Client: A tryptophan sits among the helices of this site on an RNA polymerase sigma factor from Microbacterium. What does a minibinder need to fit around it?

The target, possibly a single domain of the protein, is: MSAREKRRDAAIASAREEFAALFAEHRTTVRRYLERGLSNDDDVDDVLGDVFMLAWVKFDPKRPFRLAWLLKVADNKLRDHERGAKARARLFDAIGLMSVPGAGRADVLDHLAVRQAVATLNQRERSIVELIYSERLSAGEVAVRLGCSQAAVNTALSRARTKLRAQLATESDAAPPVSTTGLVAVPRGDS

The 63-residue starting binder is: SEDEDLSDLDKFERPIFKFFLKKYRKNGFSTEELLEYIEREYGDRIESESWRKLKKVFKKVLL

Computed backbone of the complex, before any changes:
Amino acid sequence: MSAREKRRDAAIASAREEFAALFAEHRTTVRRYLERGLSNDDDVDDVLGDVFMLAWVKFDPKRPFRLAWLLKVADNKLRDHERGAKARARLFDAIGLMSVPGAGRADVLDHLAVRQAVATLNQRERSIVELIYSERLSAGEVAVRLGCSQAAVNTALSRARTKLRAQLATESDAAPPVSTTGLVAVPRGDS
Amino acid sequence: SEDEDLSDLDKFERPIFKFFLKKYRKNGFSTEELLEYIEREYGDRIESESWRKLKKVFKKVLL
């Protein structure tokens, strides 16, 4: 290990002790704030982790953060989380499988099922799906980003949707309780 | 088995690993995509030995 690496590691070790104490001081207040904006503990813990990591990345022992700053970070992460949920809803709509808001296990399975199905896609298909539904890029913007034609993006997206539809249809093969009519489709107030 | 692998991580490293594991599970990252993302976004904030331990644990859990 180089002398430069040893000096960097020593600075990180010193800073992390101070950070841990400061974050722990405010953790309960930040968590309560997130609980007002989120409906389940798993989402609260996920967003709290995002707040922890951003706070750590930005931490400067010479200028430690205050509660007000942490709450601004928490609010920004809540907004990001809402955008992610909308992206998943748009994907379900695009593949012809709409989740219906309901209690308990069915909602959790729908989220897990999408993530698991996306994980079965090849790298190119997954990148295209994520850019369109998570980043809200058009097929043309994806084509520029990936350095390929829009026709290639459309073909790969069509293949990805077919794979996702087949995967998620077999999981929902048992008598689905609802039709696609009347589902929550597109969030209002989108950018 | 995943909880057993956390024994090599200290109490600062464990929240970091859990954060990244949740990112992997919720966003559909491949293992390589996750490790590249972590190194790019957080590499300057993680001690060299902590980074080596985290990568080792990720490879065990995500394989």

Consultant: All the structures and binding effects I describe are predicted by computation, and none is measured. That tryptophan, W56, forms a hydrophobic patch with the target's F19, F52, M53 and V57. The binder covers it with F12, P15, I16, F19 and F20 from helix 2, plus Y42 and R45. Nearby, binder D10 and E47 form salt bridges with target R16.

Client: What does E13→P do in the binder's helix 2, where the glutamate only grazes target R16?

Consultant: It is predicted to bind worse, so the starting design remains the incumbent, our best so far. No reliable pose emerges. Proline lacks a backbone amide hydrogen and may distort this helix.

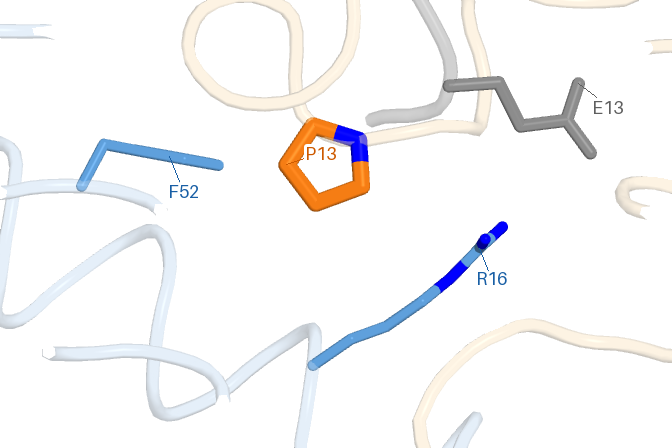
E13→P overlaid on the earlier pose, with the old side chain gray, the new one orange, and target R16 and F52 blue. Here and below, any dashes link polar atoms that lie close in one sampled model; some don't hold up in repeat predictions, and the text doesn't count them.

Client: And P15→A? That helix 2 proline rests against target F52.

Consultant: The calculation favors it, making it the incumbent. Alanine still meets F52, while the pose shifts and binder R45 leaves target V57. Alanine probably suits the helix better while preserving a small nonpolar contact.

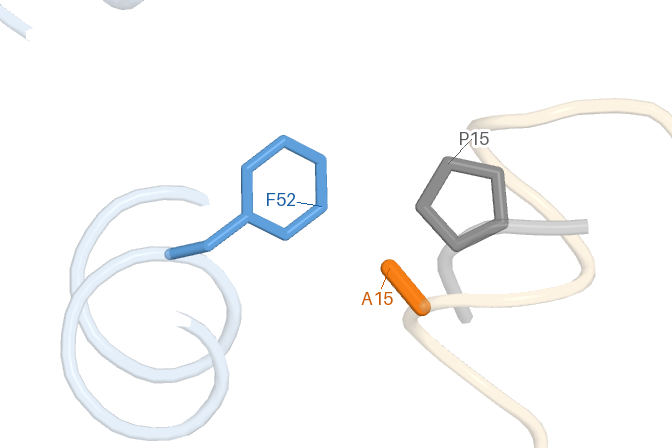
P15→A beside target F52.

Client: What about F19→L with R45→K? Binder F19 touches target M53, while loop residue R45 lies against target W56 and hydrogen-bonds to the backbone of W56 and F59.

Consultant: The predicted effect is negative, and neither is kept. Leucine retains M53. Lysine contacts target W56 and V57 and keeps the F59 bond, but loses hydrogen bonding to W56. Arginine's branched tip may matter there, though either swap could be responsible.

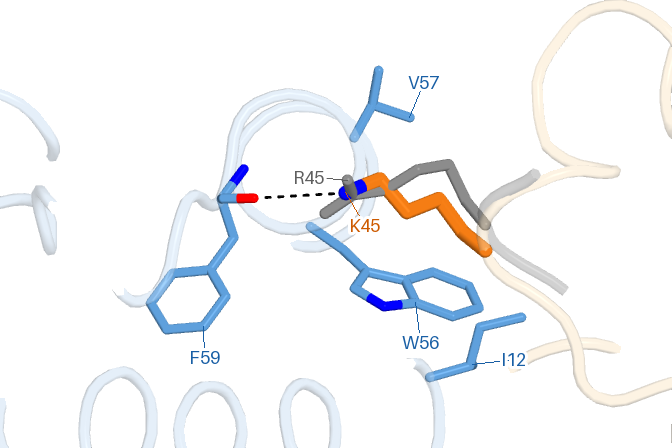
R45→K with target I12, W56, V57 and F59.

Client: How do R25→Q and E47→I fare? R25, in helix 2, meets target L112 and R115. E47, in the loop, lies over target I12 and A13 and pairs with R16.

Consultant: This variant is predicted to bind far worse and is dropped. It cannot be placed with confidence. Isoleucine cannot form the R16 salt bridge, a plausible cost, but the swaps aren't separated.

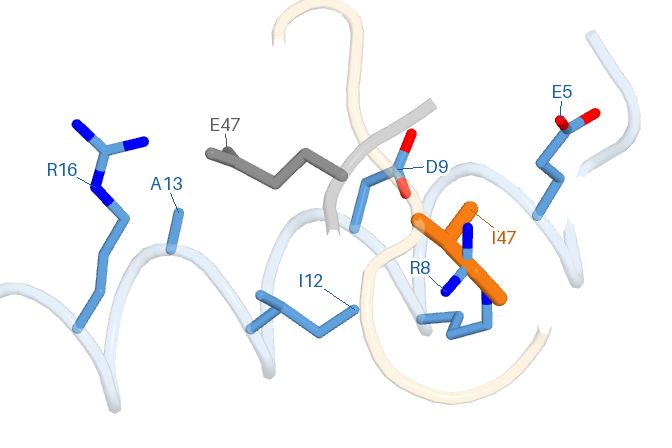
E47→I overlaid on the earlier pose, with target E5, R8, D9, I12, A13 and R16.

Client: Take F19→Y with S48→L. Binder F19 sits on target M53, and S48, in helix 4, hydrogen-bonds to target E5, R8 and D9.

Consultant: The pair is predicted to bind better, and both join the incumbent. Tyrosine spans target G49, D50 and M53. Leucine lies along target M1, E5 and D9, keeping the backbone bond to D9. In the shifted pose, binder K26, Y42 and R45 gain target D46, M53 and V57 respectively, while binder I16 loses M53 and K22 loses its bridge to target D50. Broader surface coverage may explain the gain, but neither swap can claim it alone.

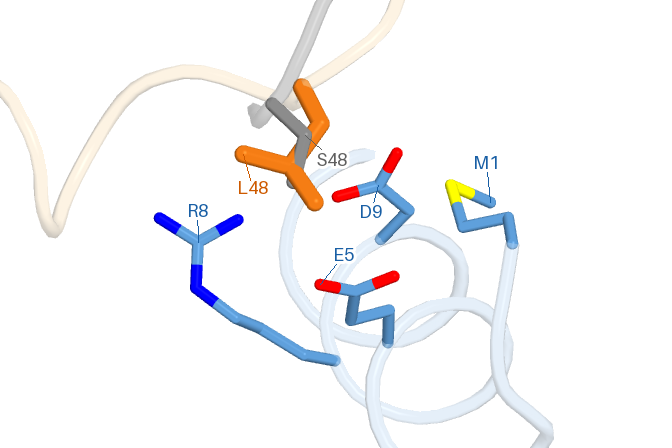
S48→L with target M1, E5, R8 and D9.

Client: What of D3→E, K22→R and D44→E? D3, in helix 1, has no lasting contact. K22, in helix 2, skims target D42, D45 and D46, and loop residue D44 skims target R8 and I12.

Consultant: Their predicted effect is positive, so all three carry forward. The pose moves, and arginine settles against target D45 and D46, while the glutamates add no contacts. Arginine's broad, positive tip plausibly suits that acidic patch, although its contribution isn't isolated.

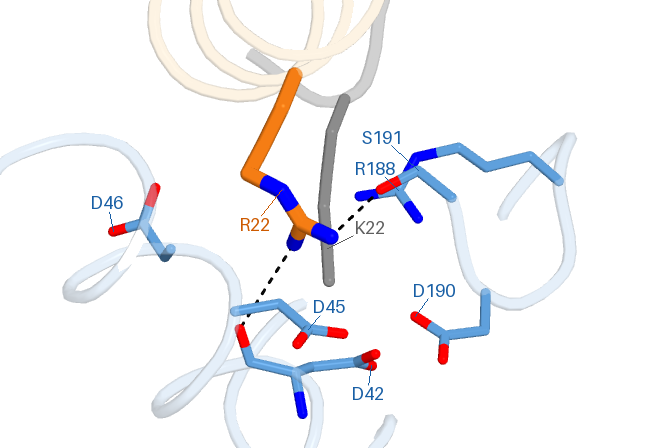
K22→R with nearby target residues, including D42, D45 and D46.

Client: K23, in helix 2, forms salt bridges with target D46 and D50. What happens with K23→Q?

Consultant: It is favored by the calculation and becomes the incumbent. Glutamine only brushes D50. Binder R22 now bridges to D46, binder K26 trades D46 for target H111, and binder I16 regains target M53, though binder Y19 loses a hydrogen bond to D50. Perhaps several positive side chains were competing for the same acids, and removing one lets the others settle.

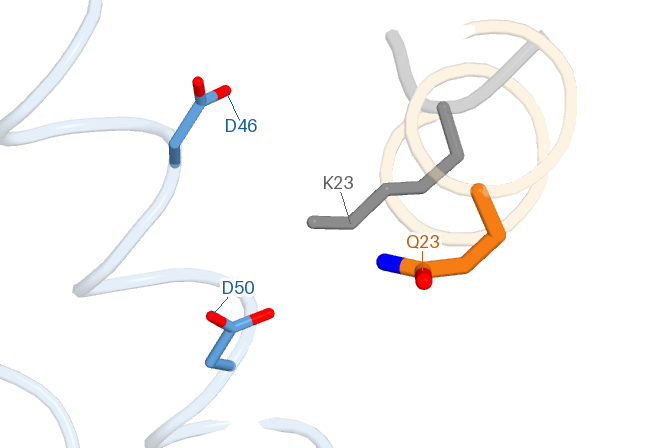
K23→Q with target D46 and D50.

Client: And G43→I? This loop glycine makes a backbone hydrogen bond with target R8.

Consultant: Predicted binding is essentially unchanged, so the incumbent keeps glycine. Isoleucine makes the same bond, which presumably depends little on the side chain.

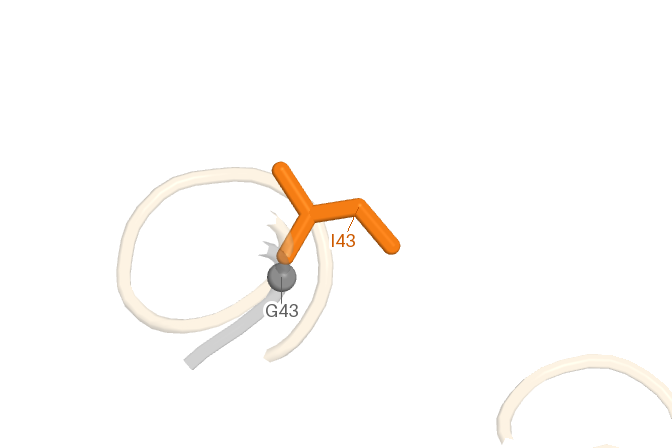
G43→I, with no target residue close enough to draw.

Client: Suppose G28→Q, G43→A and I46→W come together. All lie in loops, G28 without a steady partner, G43 and I46 making backbone bonds to target R8.

Consultant: The calculation strongly disfavors them, and the incumbent stands. With no dependable pose, contacts can't explain why. Since position 43 tolerates isoleucine, I suspect the bulky tryptophan or lost flexibility at 28.

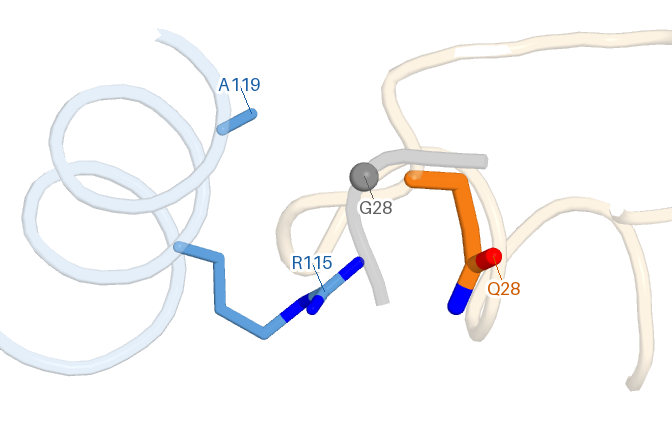
G28→Q overlaid on the earlier pose, with target R115 and A119.

Client: What about E13→D, at the helix 2 position that grazes target R16?

Consultant: Binding is predicted to worsen, so glutamate stays. Aspartate forms a salt bridge with R16, but the pose shifts and binder Y19 loses target G49. Like proline, aspartate is less suited to a helix than glutamate, which could explain both results here.

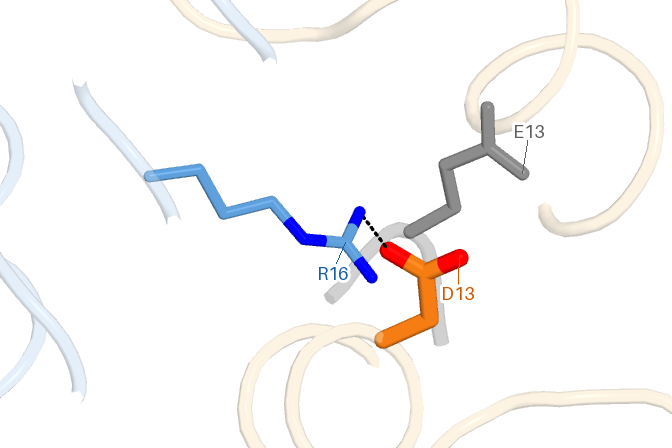
E13→D beside target R16.

Client: Binder R25 now makes only glancing contact with target R115. How does R25→D do?

Consultant: The predicted effect is strongly negative, and the swap is discarded. Aspartate pairs with target R88 in an altered pose, while binder Y19 loses target G49 and binder K26 loses target H111. The reversed charge may pull helix 2 from its seat.

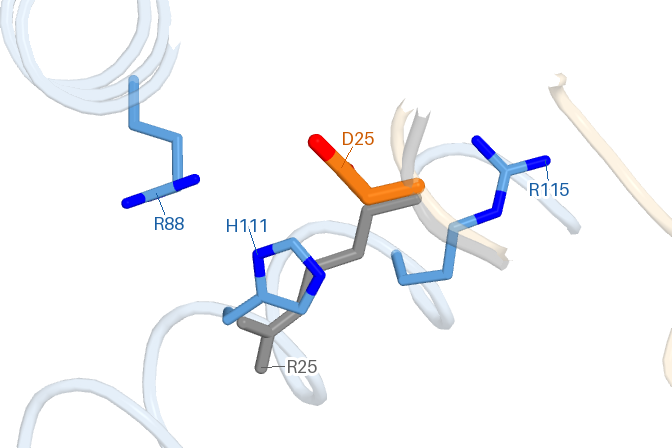
R25→D with target R88, H111 and R115, the old binder overlaid on the new pose.

Client: And R22→Y, where the arginine rests on target D46 and forms a salt bridge with it?

Consultant: That variant is predicted to bind much worse, so arginine remains. Tyrosine still touches D46, but the bridge disappears and the pose moves. This suggests that charge matters here more than bulk.

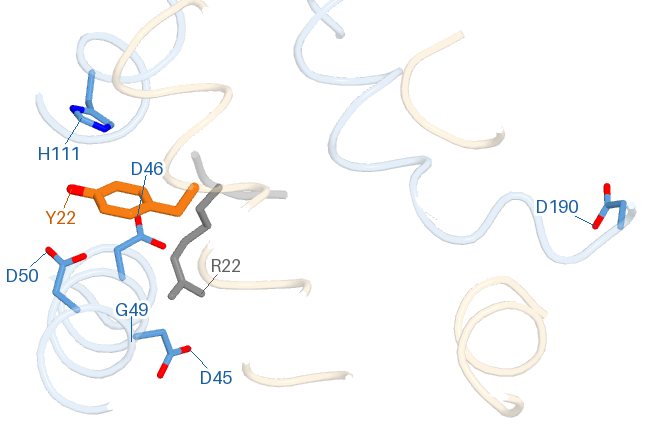
R22→Y with nearby target residues, including D45, D46, D50 and H111.

Client: Consider K11→D with E47→D. K11, in helix 2, has no stable contact. E47 stretches across target D9, I12, A13 and R16, bridging to R16.

Consultant: The calculation disfavors the pair, leaving the incumbent in place. D47 keeps the bridge but no longer nestles against A13 or R16, and D11 finds no partner. The pose shifts, and binder E13 gains an R16 bridge, but binder K26 loses target H111, and G43 and I46 lose their bonds to target R8. Aspartate may be too short at 47, though K11→D could contribute.

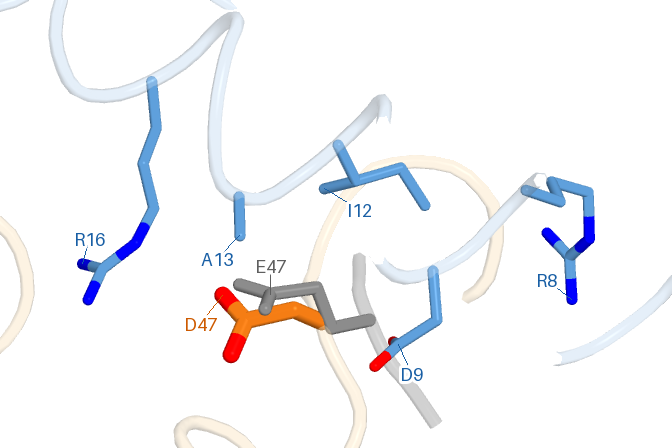
E47→D with target R8, D9, I12, A13 and R16.

Client: What if that same E47→D swap accompanies V57→A? The binder's V57, in helix 4, makes no consistent target contact.

Consultant: The predicted effect is negative, and neither is adopted. D47 again keeps its bridge while covering less surface, and here sits near the like charge of target D9. Binder E13 and S50 gain polar contacts with target R16, while binder I16 loses target M53. Both variants point toward glutamate's extra reach, without isolating it.

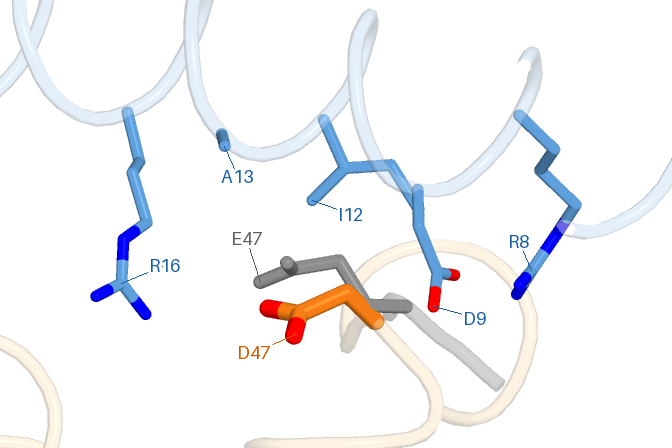
E47→D, from the variant with V57→A, among target R8, D9, I12, A13 and R16.

Client: How about K26→E with E47→L? K26, in helix 2, leans on target H111 and R115, with a backbone bond to R115. E47 holds its bridge to target R16.

Consultant: Far worse binding is predicted, so both are rejected. The variant has no trustworthy pose. Glutamate reverses the charge at 26 and leucine forfeits the bridge, and either might be costly.

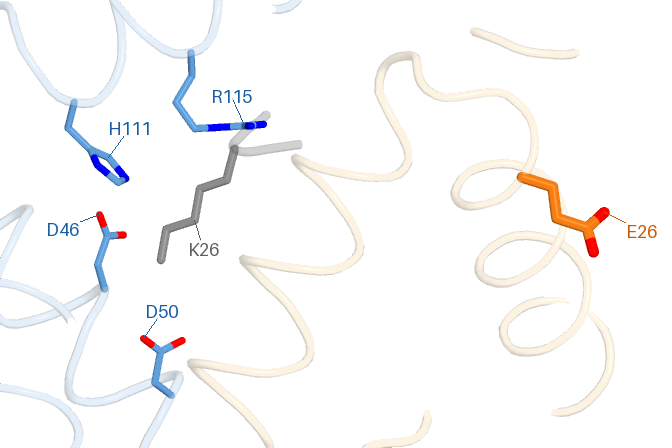
K26→E overlaid on the earlier pose, with target D46, D50, H111 and R115.

Client: And E44→I with E49→Q? Loop residue E44 lightly touches target R8 and I12, and E49, in helix 4, makes a backbone bond to target D9.

Consultant: They are heavily disfavored by the calculation, and the incumbent holds. No convincing placement appears, and the old contacts don't explain so large an effect. Removing acids near the target's arginines might contribute.

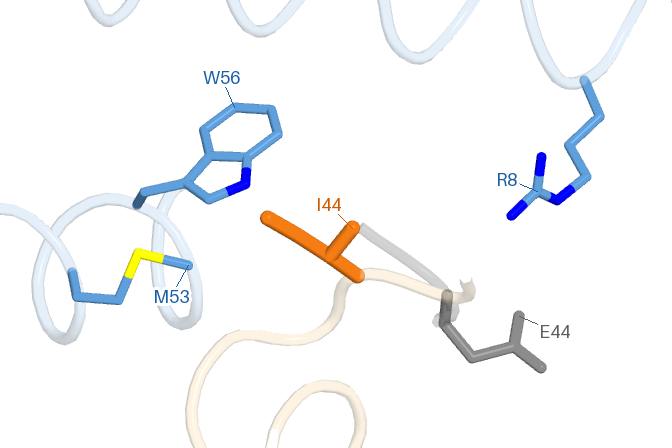
E44→I overlaid on the earlier pose, with target R8, M53 and W56.

Client: Which design comes out best overall?

Consultant: The one carrying D3→E, P15→A, F19→Y, K22→R, K23→Q, D44→E and S48→L. It is predicted to bind far better than the start, with a confidently modelled interface.

Its sequence is: SEEEDLSDLDKFERAIFKYFLRQYRKNGFSTEELLEYIEREYGERIELESWRKLKKVFKKVLL

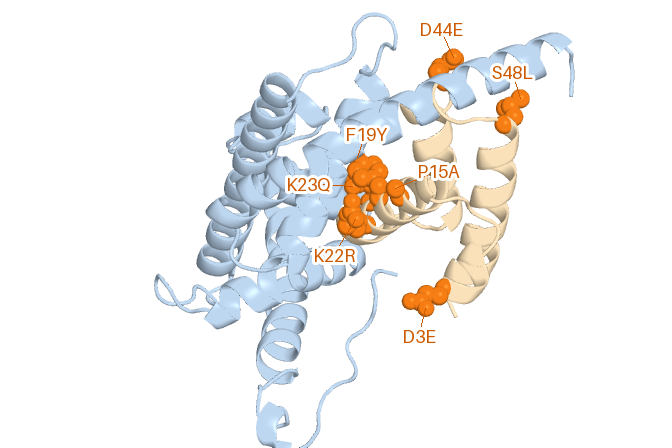
The final complex, with the target pale blue, the binder pale orange, and side chains differing from the start as orange spheres.

Client: So what does this target want from a binder?

Consultant: The predictions favor a largely hydrophobic helix face over target F52, M53 and W56, built from the binder's aromatic F12, Y19 and F20, aliphatic I16, and alanine rather than proline at 15. Binder Y42 extends that cover, and R45 lies against the tryptophan while bonding to the target backbone.

Around that core, they favor arginine at 22 facing target D46, neutral glutamine at 23, and lysine at 26 beside target H111 and R115. On the other flank, binder D10 and the longer E47 pair with target R16, L48 covers the start of the target chain, and the binder backbone at 43, 46, 48 and 49 holds target R8 and D9. The preferences at 19, 26, 45, 47 and 48 rest on combined swaps, and those at 10, 12, 16, 20 and 42 on modelled contacts alone.

The predictions disfavor proline or aspartate at 13, tyrosine at 22, aspartate at 25, and variants that shorten or neutralize E47. They also favor judging a salt bridge by what happens around it, since gaining one can accompany worse predicted binding, and giving one up can accompany better.